Designing a minibinder against a DUF4364 domain-containing protein

The surface this binder covers is a mostly helical patch of a DUF4364 domain-containing protein from Bacillota, where nonpolar side chains lie among charged and polar ones. All structures and outcomes here come from computer prediction rather than laboratory measurement.

Target sequence: MFDSGTKLAQIKLKLLYILKSINTSIDNVDLTNYVVENNHMDYFTLHELLNDLRKNNFLEIEHIHNKECYKLTRLGSESVEMFSDKIPQSFKNEVSNSSKNLRKEIKKKRDLLAHYFDRKDGSYTVVMQAFENTVTVFNLSVNVPSEDLAKKIVTKWDKNPEEIYSEIIKIVMR

Starting binder, 68 residues: PIKAYLRSALERIDSAFESDAPLDDDLLDEAFYALFGFDDDDDDEEEIQELKEQLFDRFMEIYKRQNR

Structure prediction before any mutation:
């Protein structure tokens, strides 16, 4: 702890670098899972730094599909470029490689949506959708008798949308 | 203590800008520490925020001047 201010500064810069490398807005759950699973920092440290960086205008919140997502501001992005030499090259290499896969997964989740709505007869329609570049390429509608069942289907899709989509396509293509 | 540090850092960065001095490692380290090295727990003051923004803007002007 003798150099706690410098360590704090480096950890903040590392978080900004992660966000810059992901290069798309990311919700709290996906960012937390990435950071913790790759041992970059613990959960409590991450949330403290996100709050600090937002208050100081290095990142901002935008809403995508009713979820709060973090995005770098101009100030945040320029800070990473300016102080790039303060970040170890091994860290930069690790994050650059792993963030590419994360970015692809985030875009896939945004392209695979589900929702439900009530019908006049008291039943519910569940819609499961796949998009490519904002174009609908898959749309499956299923009528179910209760709201509880509709919620369960949406929840299962939200947990594993790519797997469910892939299995449905496999079945259809047999 | 954070305000005094920020004002001192801003004065040094302003002096470097006025004299057309190059960015050296010491100035880079000072700007880095001033911008990111302090905990945000009790940072409700608008003056601290304003000082950080001024510091960043001035430092960016020097950085861009040298990397053009």
């Amino acid at each position: 702890m003798f150099d706690s201010g410098t360590k704090l500064a480096q950890i903040k810069l590392k978080l900004l670098y992660i966000l810059k490398s992901i290069n798309t807005s990311i919700d709290n759950v996906d960012l937390t899972n990435y950071v913790v699973e790759n041992n970059h920092m613990d959960y409590f440290t991450l949330h403290e730094l996100l709050n600090d960086l937002r208050k100081n205008n290095f990142l901002e919140i935008e809403h995508i599909h009713n979820k709060e997502c973090y995005k770098l501001t101009r100030l945040g992005s320029e800070s990473v470029e300016m102080f790039s030499d303060k970040i170890p090259q091994s860290f930069k290499n690790e994050v650059s490689n792993s963030s590419k896969n994360l970015r692809k997964e985030i875009k896939k989740k945004r392209d695979l949506l589900a929702h439900y709505f009530d019908r006049k007869d008291g039943s519910y329609t569940v819609v499961m959708q796949a998009f490519e570049n904002t174009v609908t390429v898959f749309n499956l509608s299923v009528n179910v008798p209760s709201e509880d069942l509709a919620k369960k289907i949406v929840t299962k899709w939200d947990k594993n949308p790519e797997e469910i989509y892939s299995e449905i396509i496999k079945i259809v293509m047999r | 203590p954070i305000k005094a540090y920020l004002r001192s850092a801003l004065e040094r960065i302003d002096s470097a800008f006025e004299s057309d001095a190059p960015l050296d490692d010491d100035l880079l380290d000072e700007a880095f520490y001033a911008l990111f090295g302090f905990d945000d727990d009790d940072d409700d003051e608008e003056e601290i925020q304003e000082l950080k923004e001024q510091l960043f803007d001035r430092f960016m002007e020097i950085y861009k001047r040298q990397n053009r």

At the start, the binder's helix 2 lays Phe32 and Phe36 against a region that includes target Ala9 and Phe83. A loop passes target Lys12 and Asp52, and helix 3 runs along target Leu75 and Met82. Every change below is to the binder, and each variant is compared with the baseline, the best design so far.

1. Problem: What follows from Tyr33Ile + Phe56Ala, in helices 2 and 3? Solution: The variant comes out ahead in the prediction. Tyr33 lay against target Gly5, whereas Ile33 meets target Thr6. Phe56 touched target Leu75, Ser79 and Met82, and Ala56 keeps only Leu75. Smaller side chains may let the helices settle better, but neither change can be credited alone. Both enter the baseline.

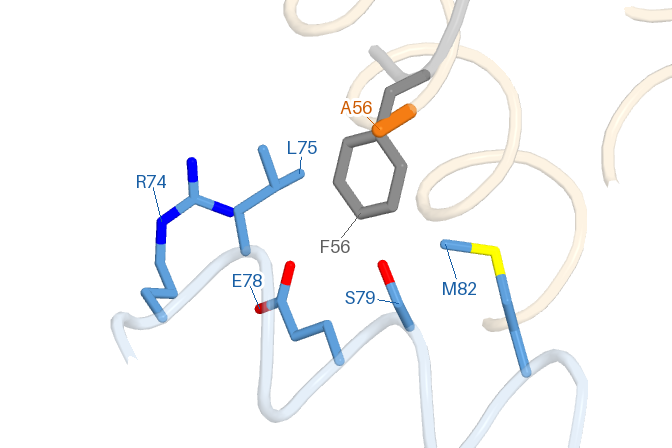
Phe56Ala near target Leu75, Ser79 and Met82, with the old side chain gray, the new one orange and target residues blue. Each close-up shows one of several predicted models, with close polar atoms joined by dashes; the text goes by what most predictions agree on, which may be fewer bonds.

2. Problem: Does Ile48His, in helix 3, alter binding? Solution: It is predicted to be harmless, with no gain. Neither side chain makes a lasting contact with the target, which probably explains the indifference. Ile48 stays.

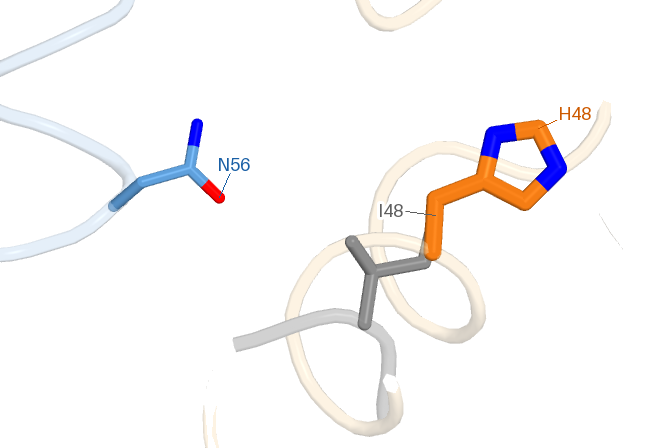
Ile48His, shown with target Asn56.

3. Problem: What does Phe59Leu do in helix 3? Solution: It is predicted to improve binding. Both residues rest on target Met82 and Phe83, so the contacts alone do not explain the gain; the smaller, branched leucine may fit them more comfortably. Leu59 is carried forward.

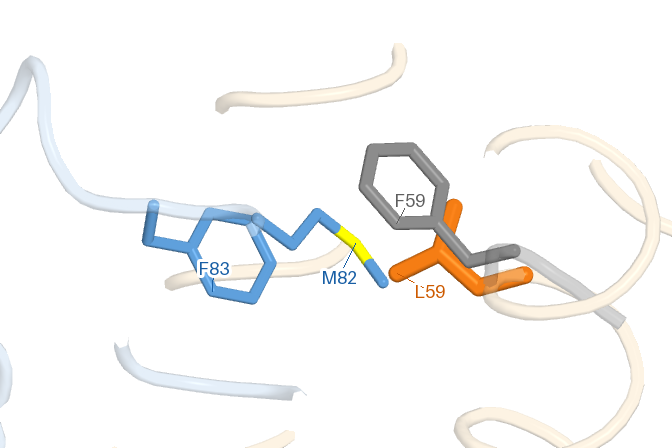
Phe59Leu beside target Met82 and Phe83.

4. Problem: How does Phe36Tyr, in helix 2, fare? Solution: Predicted binding is much weaker. Phe36 sits among target Ala9, Lys12, Leu16, Leu53, Phe58, Ser79 and Phe83. Tyrosine keeps nearly the same neighbors and forms a hydrogen bond with Ser79, which may not repay the cost of crowding a hydroxyl deep into this largely nonpolar pocket. Phe36 stays.

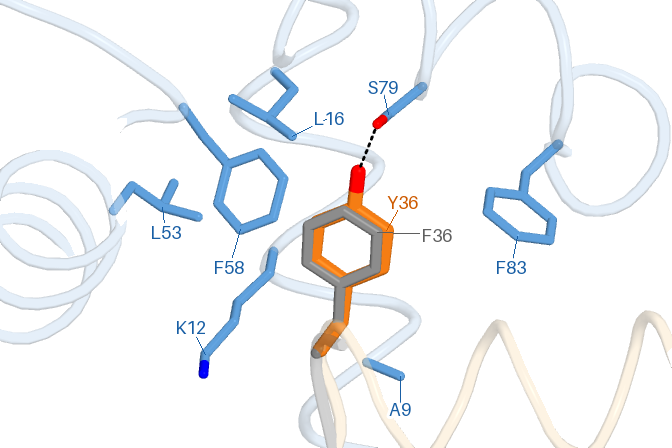
Phe36Tyr among target Leu16, Leu53, Phe58, Ser79 and Phe83.

5. Problem: What about Phe36Arg + Glu45Lys? Solution: The pair is predicted to be severely damaging. The binder can no longer be placed reliably, so the new contacts are unknown. Arginine would bring charge to the pocket Phe36 filled, and lysine would replace helix 3's salt bridge to target Lys55 with a like charge. Either could be responsible, and neither is kept.

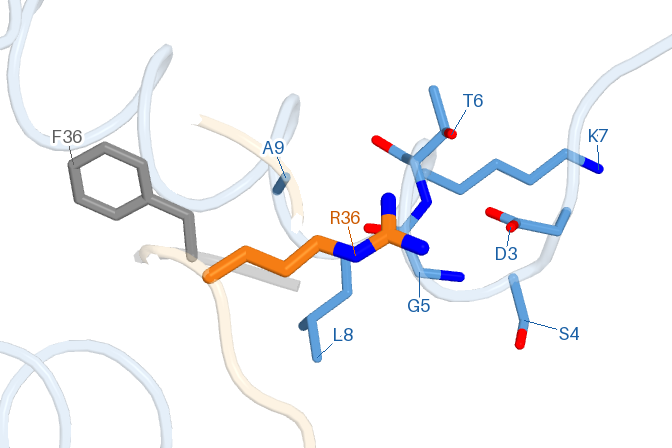
Phe36Arg, with the variant laid onto the earlier design's pose, shown with target residues Asp3 through Ala9.

6. Problem: What is the effect of Tyr63Trp, late in helix 3? Solution: It is predicted to be tolerated, without advantage. Both rings lie against target Met82, and the larger finds no new partner. The baseline is unchanged.

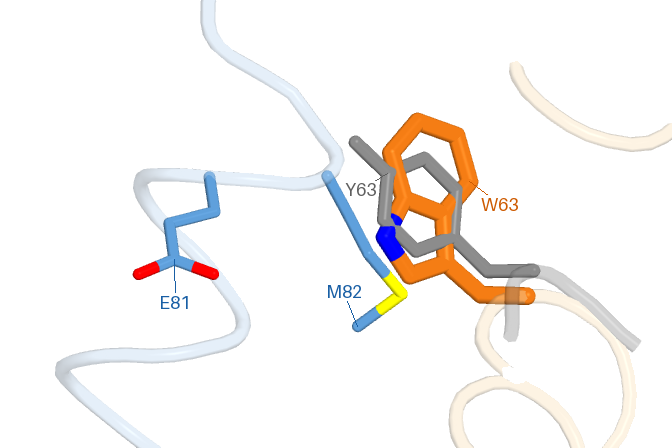
Tyr63Trp beside target Glu81 and Met82.

7. Problem: How does Asp29Tyr + Lys64Arg compare? Solution: Predicted binding is stronger. In helix 2, position 29 trades a salt bridge with target Lys86 for a hydrogen bond to target Thr6. In helix 3, Arg64 preserves the lysine's salt bridge to target Glu78, though it approaches the like-charged target Arg74. The new hydrogen bond may help, but the two changes are not separated. Both join the baseline.

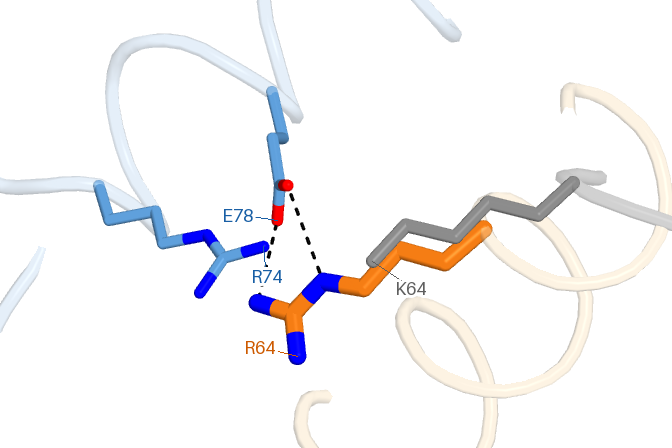
Lys64Arg near target Arg74 and Glu78.

8. Problem: Where does Phe36Asn + Tyr63Ile lead? Solution: The variant comes out about level in the prediction. Asn36 keeps target Ala9, Lys12 and Phe58 but loses the rest of the pocket. Ile63 gives up a hydrogen bond to target Glu81, keeps target Met82 and adds target Leu75 and Glu78. The binder shifts, bringing its Phe32 onto target Phe58, which may compensate. Neither change is adopted.

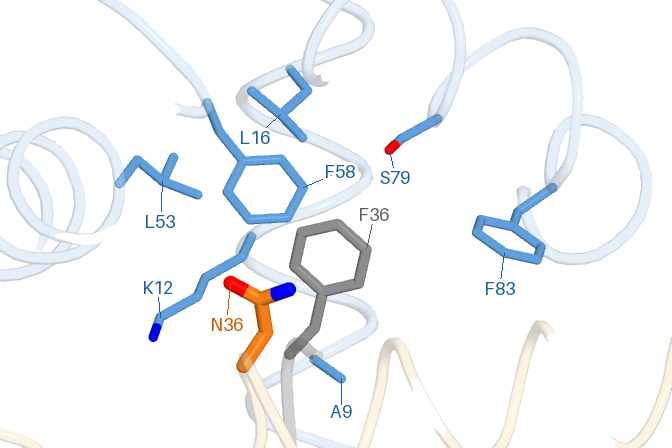
Phe36Asn among target Ala9, Lys12, Leu16 and Phe58.

9. Problem: What happens with Leu59Phe on the present baseline? Solution: It is predicted to impair binding greatly. Leucine touched target Met82 and Phe83, whereas the ring now touches only Phe83, and binder Arg64 loses its salt bridge to target Glu78. As in variant 3, leucine seems the better fit, perhaps because the ring nudges helix 3 aside. Leu59 stays.

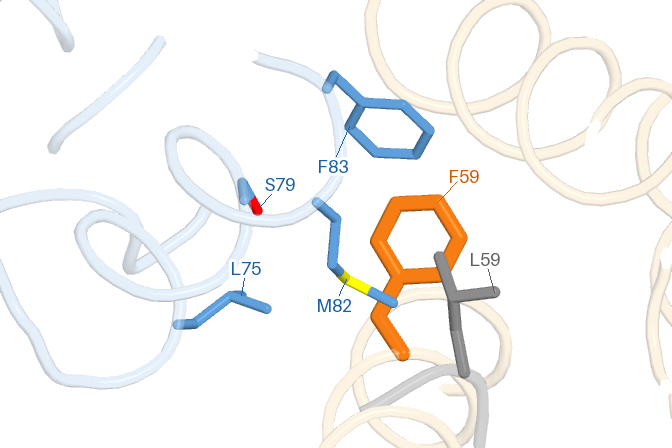
Leu59Phe near target Met82 and Phe83.

10. Problem: Does Ala31Gly, in helix 2, make a difference? Solution: Predicted binding is essentially unchanged. Either residue only grazes target Phe83, so the methyl group apparently contributes little. Ala31 remains.

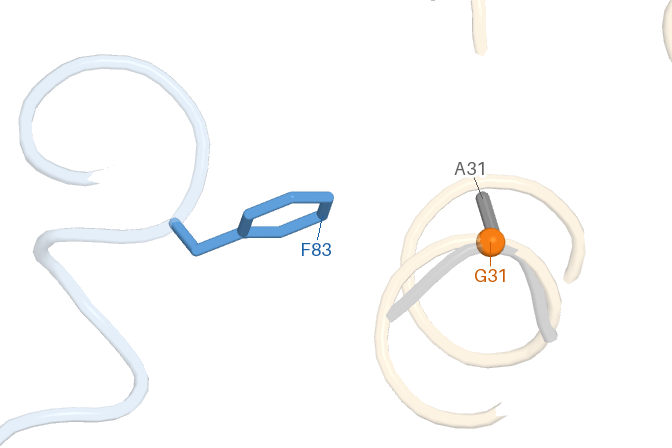
Ala31Gly beside target Phe83.

11. Problem: What comes of Met60Trp, in helix 3? Solution: The change is predicted to be advantageous. Methionine lay against target Leu75 and Glu78. Tryptophan spreads across target Glu78, Glu81 and Met82 and hydrogen-bonds to Glu78. A broad ring with a hydrogen-bond donor plausibly suits this partly acidic, partly greasy surface, even though binder Arg64 loses its salt bridge. Trp60 enters the baseline.

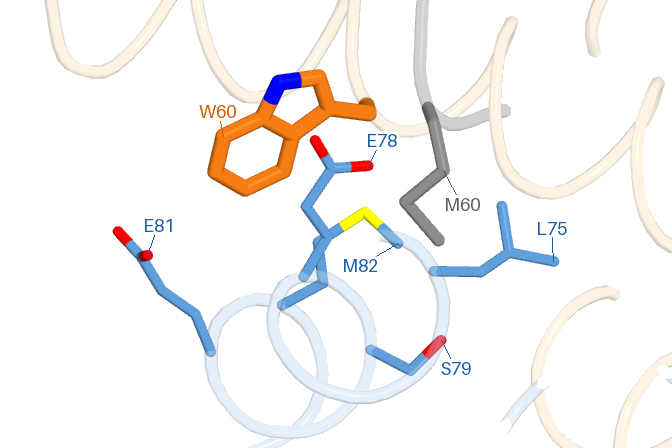
Met60Trp near target Leu75, Glu78, Glu81 and Met82.

12. Problem: How does Phe36Leu + Tyr63Trp perform? Solution: It falls far behind in the prediction. Leu36 no longer reaches target Leu16, Leu53, Ser79 or Phe83, Trp63 keeps target Met82 but loses Glu81, and the binder shifts. Since Tyr63Trp alone was tolerated on an earlier baseline, suspicion falls on the leucine. Yet Asn36 lost the same contacts in variant 8, so an emptier pocket cannot be the whole explanation. Both changes are dropped.

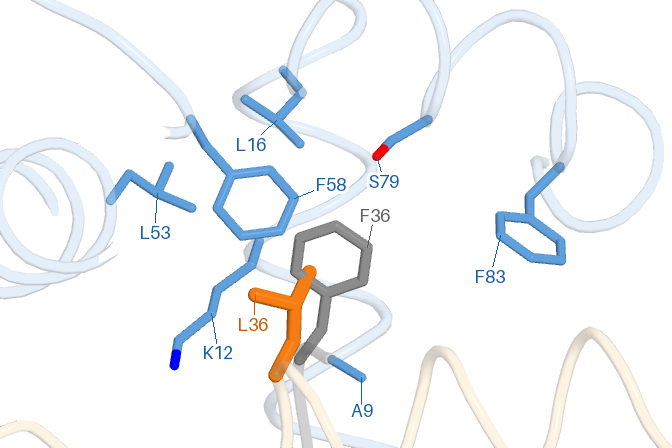
Phe36Leu among target Leu16, Leu53, Phe58 and Phe83.

13. Problem: What does Trp60Ile do? Solution: Predicted binding is weaker. Isoleucine still touches target Glu78 and Met82, but it misses Glu81 and cannot hydrogen-bond to Glu78. Nonpolar contact alone seems not to match what the indole ring offers. Trp60 stays.

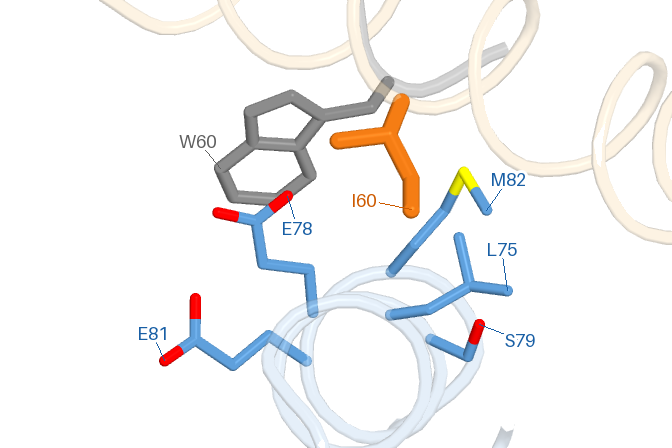
Trp60Ile near target Glu78, Glu81 and Met82.

14. Problem: What results from Asp39Trp + Asp57Glu? Solution: The pair is predicted to be neutral. In the loop, Asp39 only brushed target Leu8, while Trp39 lies against target Leu8, Lys12, Glu48, Leu49 and Asp52. In helix 3, Glu57 keeps the salt bridge to target Arg74 and avoids the like-charged target Glu78. These contacts look favorable and leave the lack of gain unexplained. The baseline stands.

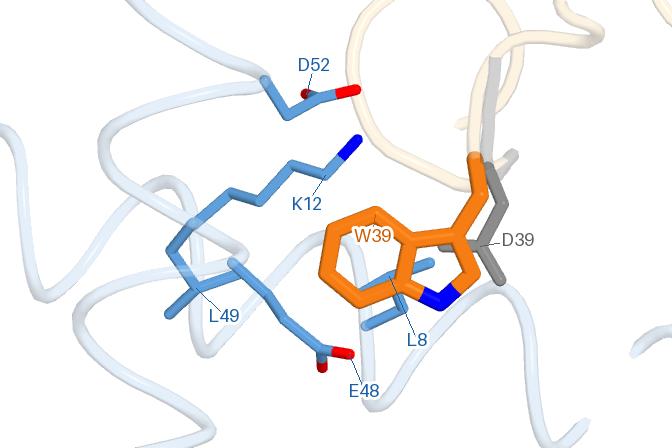
Asp39Trp near target Leu8, Lys12, Glu48, Leu49 and Asp52.

15. Problem: How does Gly37Ser + Glu53Asp turn out? Solution: It is predicted to be very harmful. Gly37, in the loop, skimmed target Gly5, Leu8 and Ala9; the binder now shifts, leaving Ser37 faintly touching target Asn56. In helix 3, the shorter Asp53 loses glutamate's contact with target Leu75. The loop may need glycine's small size or backbone freedom, but either change could be the cause. Neither is kept.

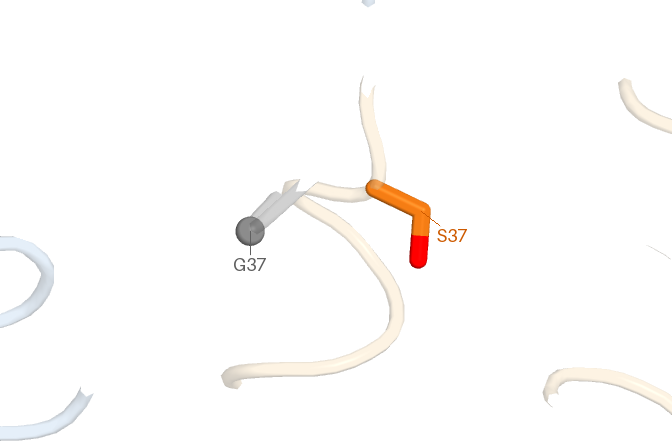
Gly37Ser, with the old binder laid onto the new pose and no target residue close enough to be drawn.

16. Problem: What is the result of Leu59Ala + Trp60Asn? Solution: The variant comes out far behind in the prediction, with no dependable placement on the target. Leu59 covered target Met82 and Phe83, and Trp60 covered target Glu78, Glu81 and Met82. Shrinking both probably strips helix 3 of much of its hold, though their shares are unknown. The baseline keeps Leu59 and Trp60.

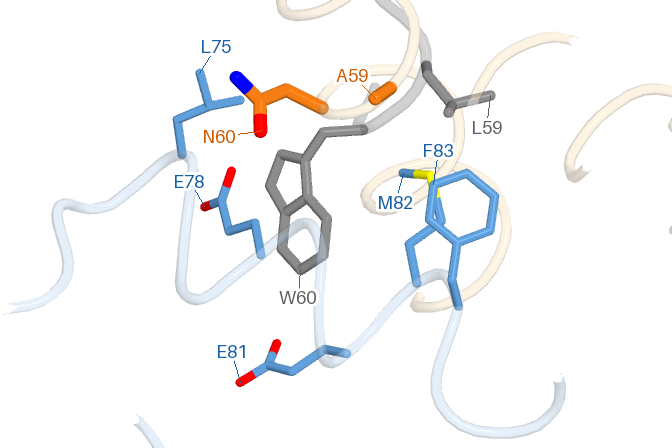
Leu59Ala + Trp60Asn, shown with target Glu78, Glu81, Met82 and Phe83.

17. Problem: What does Asp40Asn do in the loop? Solution: Predicted binding stays about the same. The amide keeps the hydrogen bond to target Asn56 and removes a negative charge near target Asp52, suggesting that this repulsion costs little. Asp40 remains.

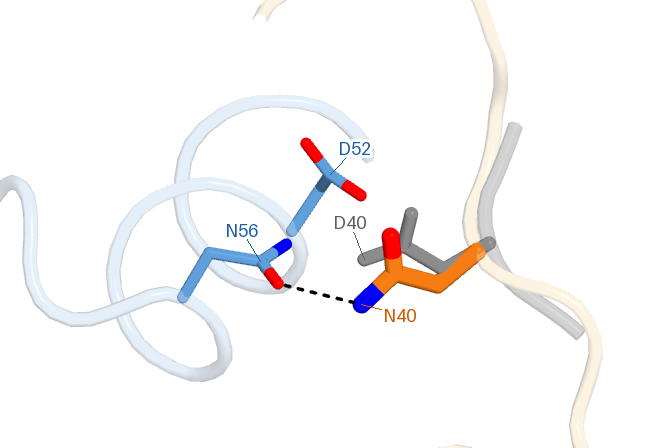
Asp40Asn near target Asp52 and Asn56.

The best design overall is variant 11, which carries Asp29Tyr + Tyr33Ile + Phe56Ala + Phe59Leu + Met60Trp + Lys64Arg. It comes out far ahead of the starting binder in the prediction, and its interface is modelled with confidence.

Final binder: PIKAYLRSALERIDSAFESDAPLDDDLLYEAFIALFGFDDDDDDEEEIQELKEQLADRLWEIYRRQNR

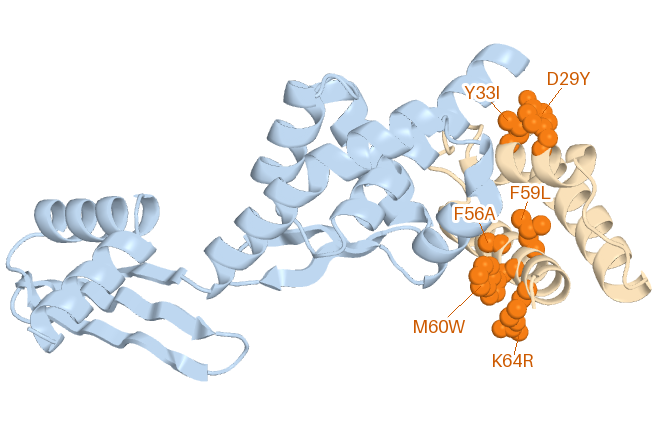
The whole final complex, with the target pale blue, the binder pale orange and the side chains that differ from the start as orange spheres.

What does this target want from a binder? On helix 2, the predictions favor phenylalanine at 36, in the pocket lined by target Leu16, Leu53 and Phe58, with binder Leu28, Phe32 and Leu35 covering target Phe83, although those residues were never varied. On helix 3, they favor leucine at 59, against target Met82 and Phe83, and at 60 a large ring that can donate a hydrogen bond to target Glu78. Binder Ile33 with Ala56, and Tyr29 with Arg64, are supported only as pairs. Binder positions 31, 40, 48 and 63 tolerate the single changes tried.

The predictions disfavor tyrosine at 36, phenylalanine at 59, isoleucine at 60, and shrinking 59 and 60 together. Arginine or leucine at 36, Lys45, Ser37 and Asp53 deserve caution, though each fell behind only alongside another change. Asparagine at 36 held level with Ile63 in a shifted pose, but no replacement tried there is predicted to beat phenylalanine.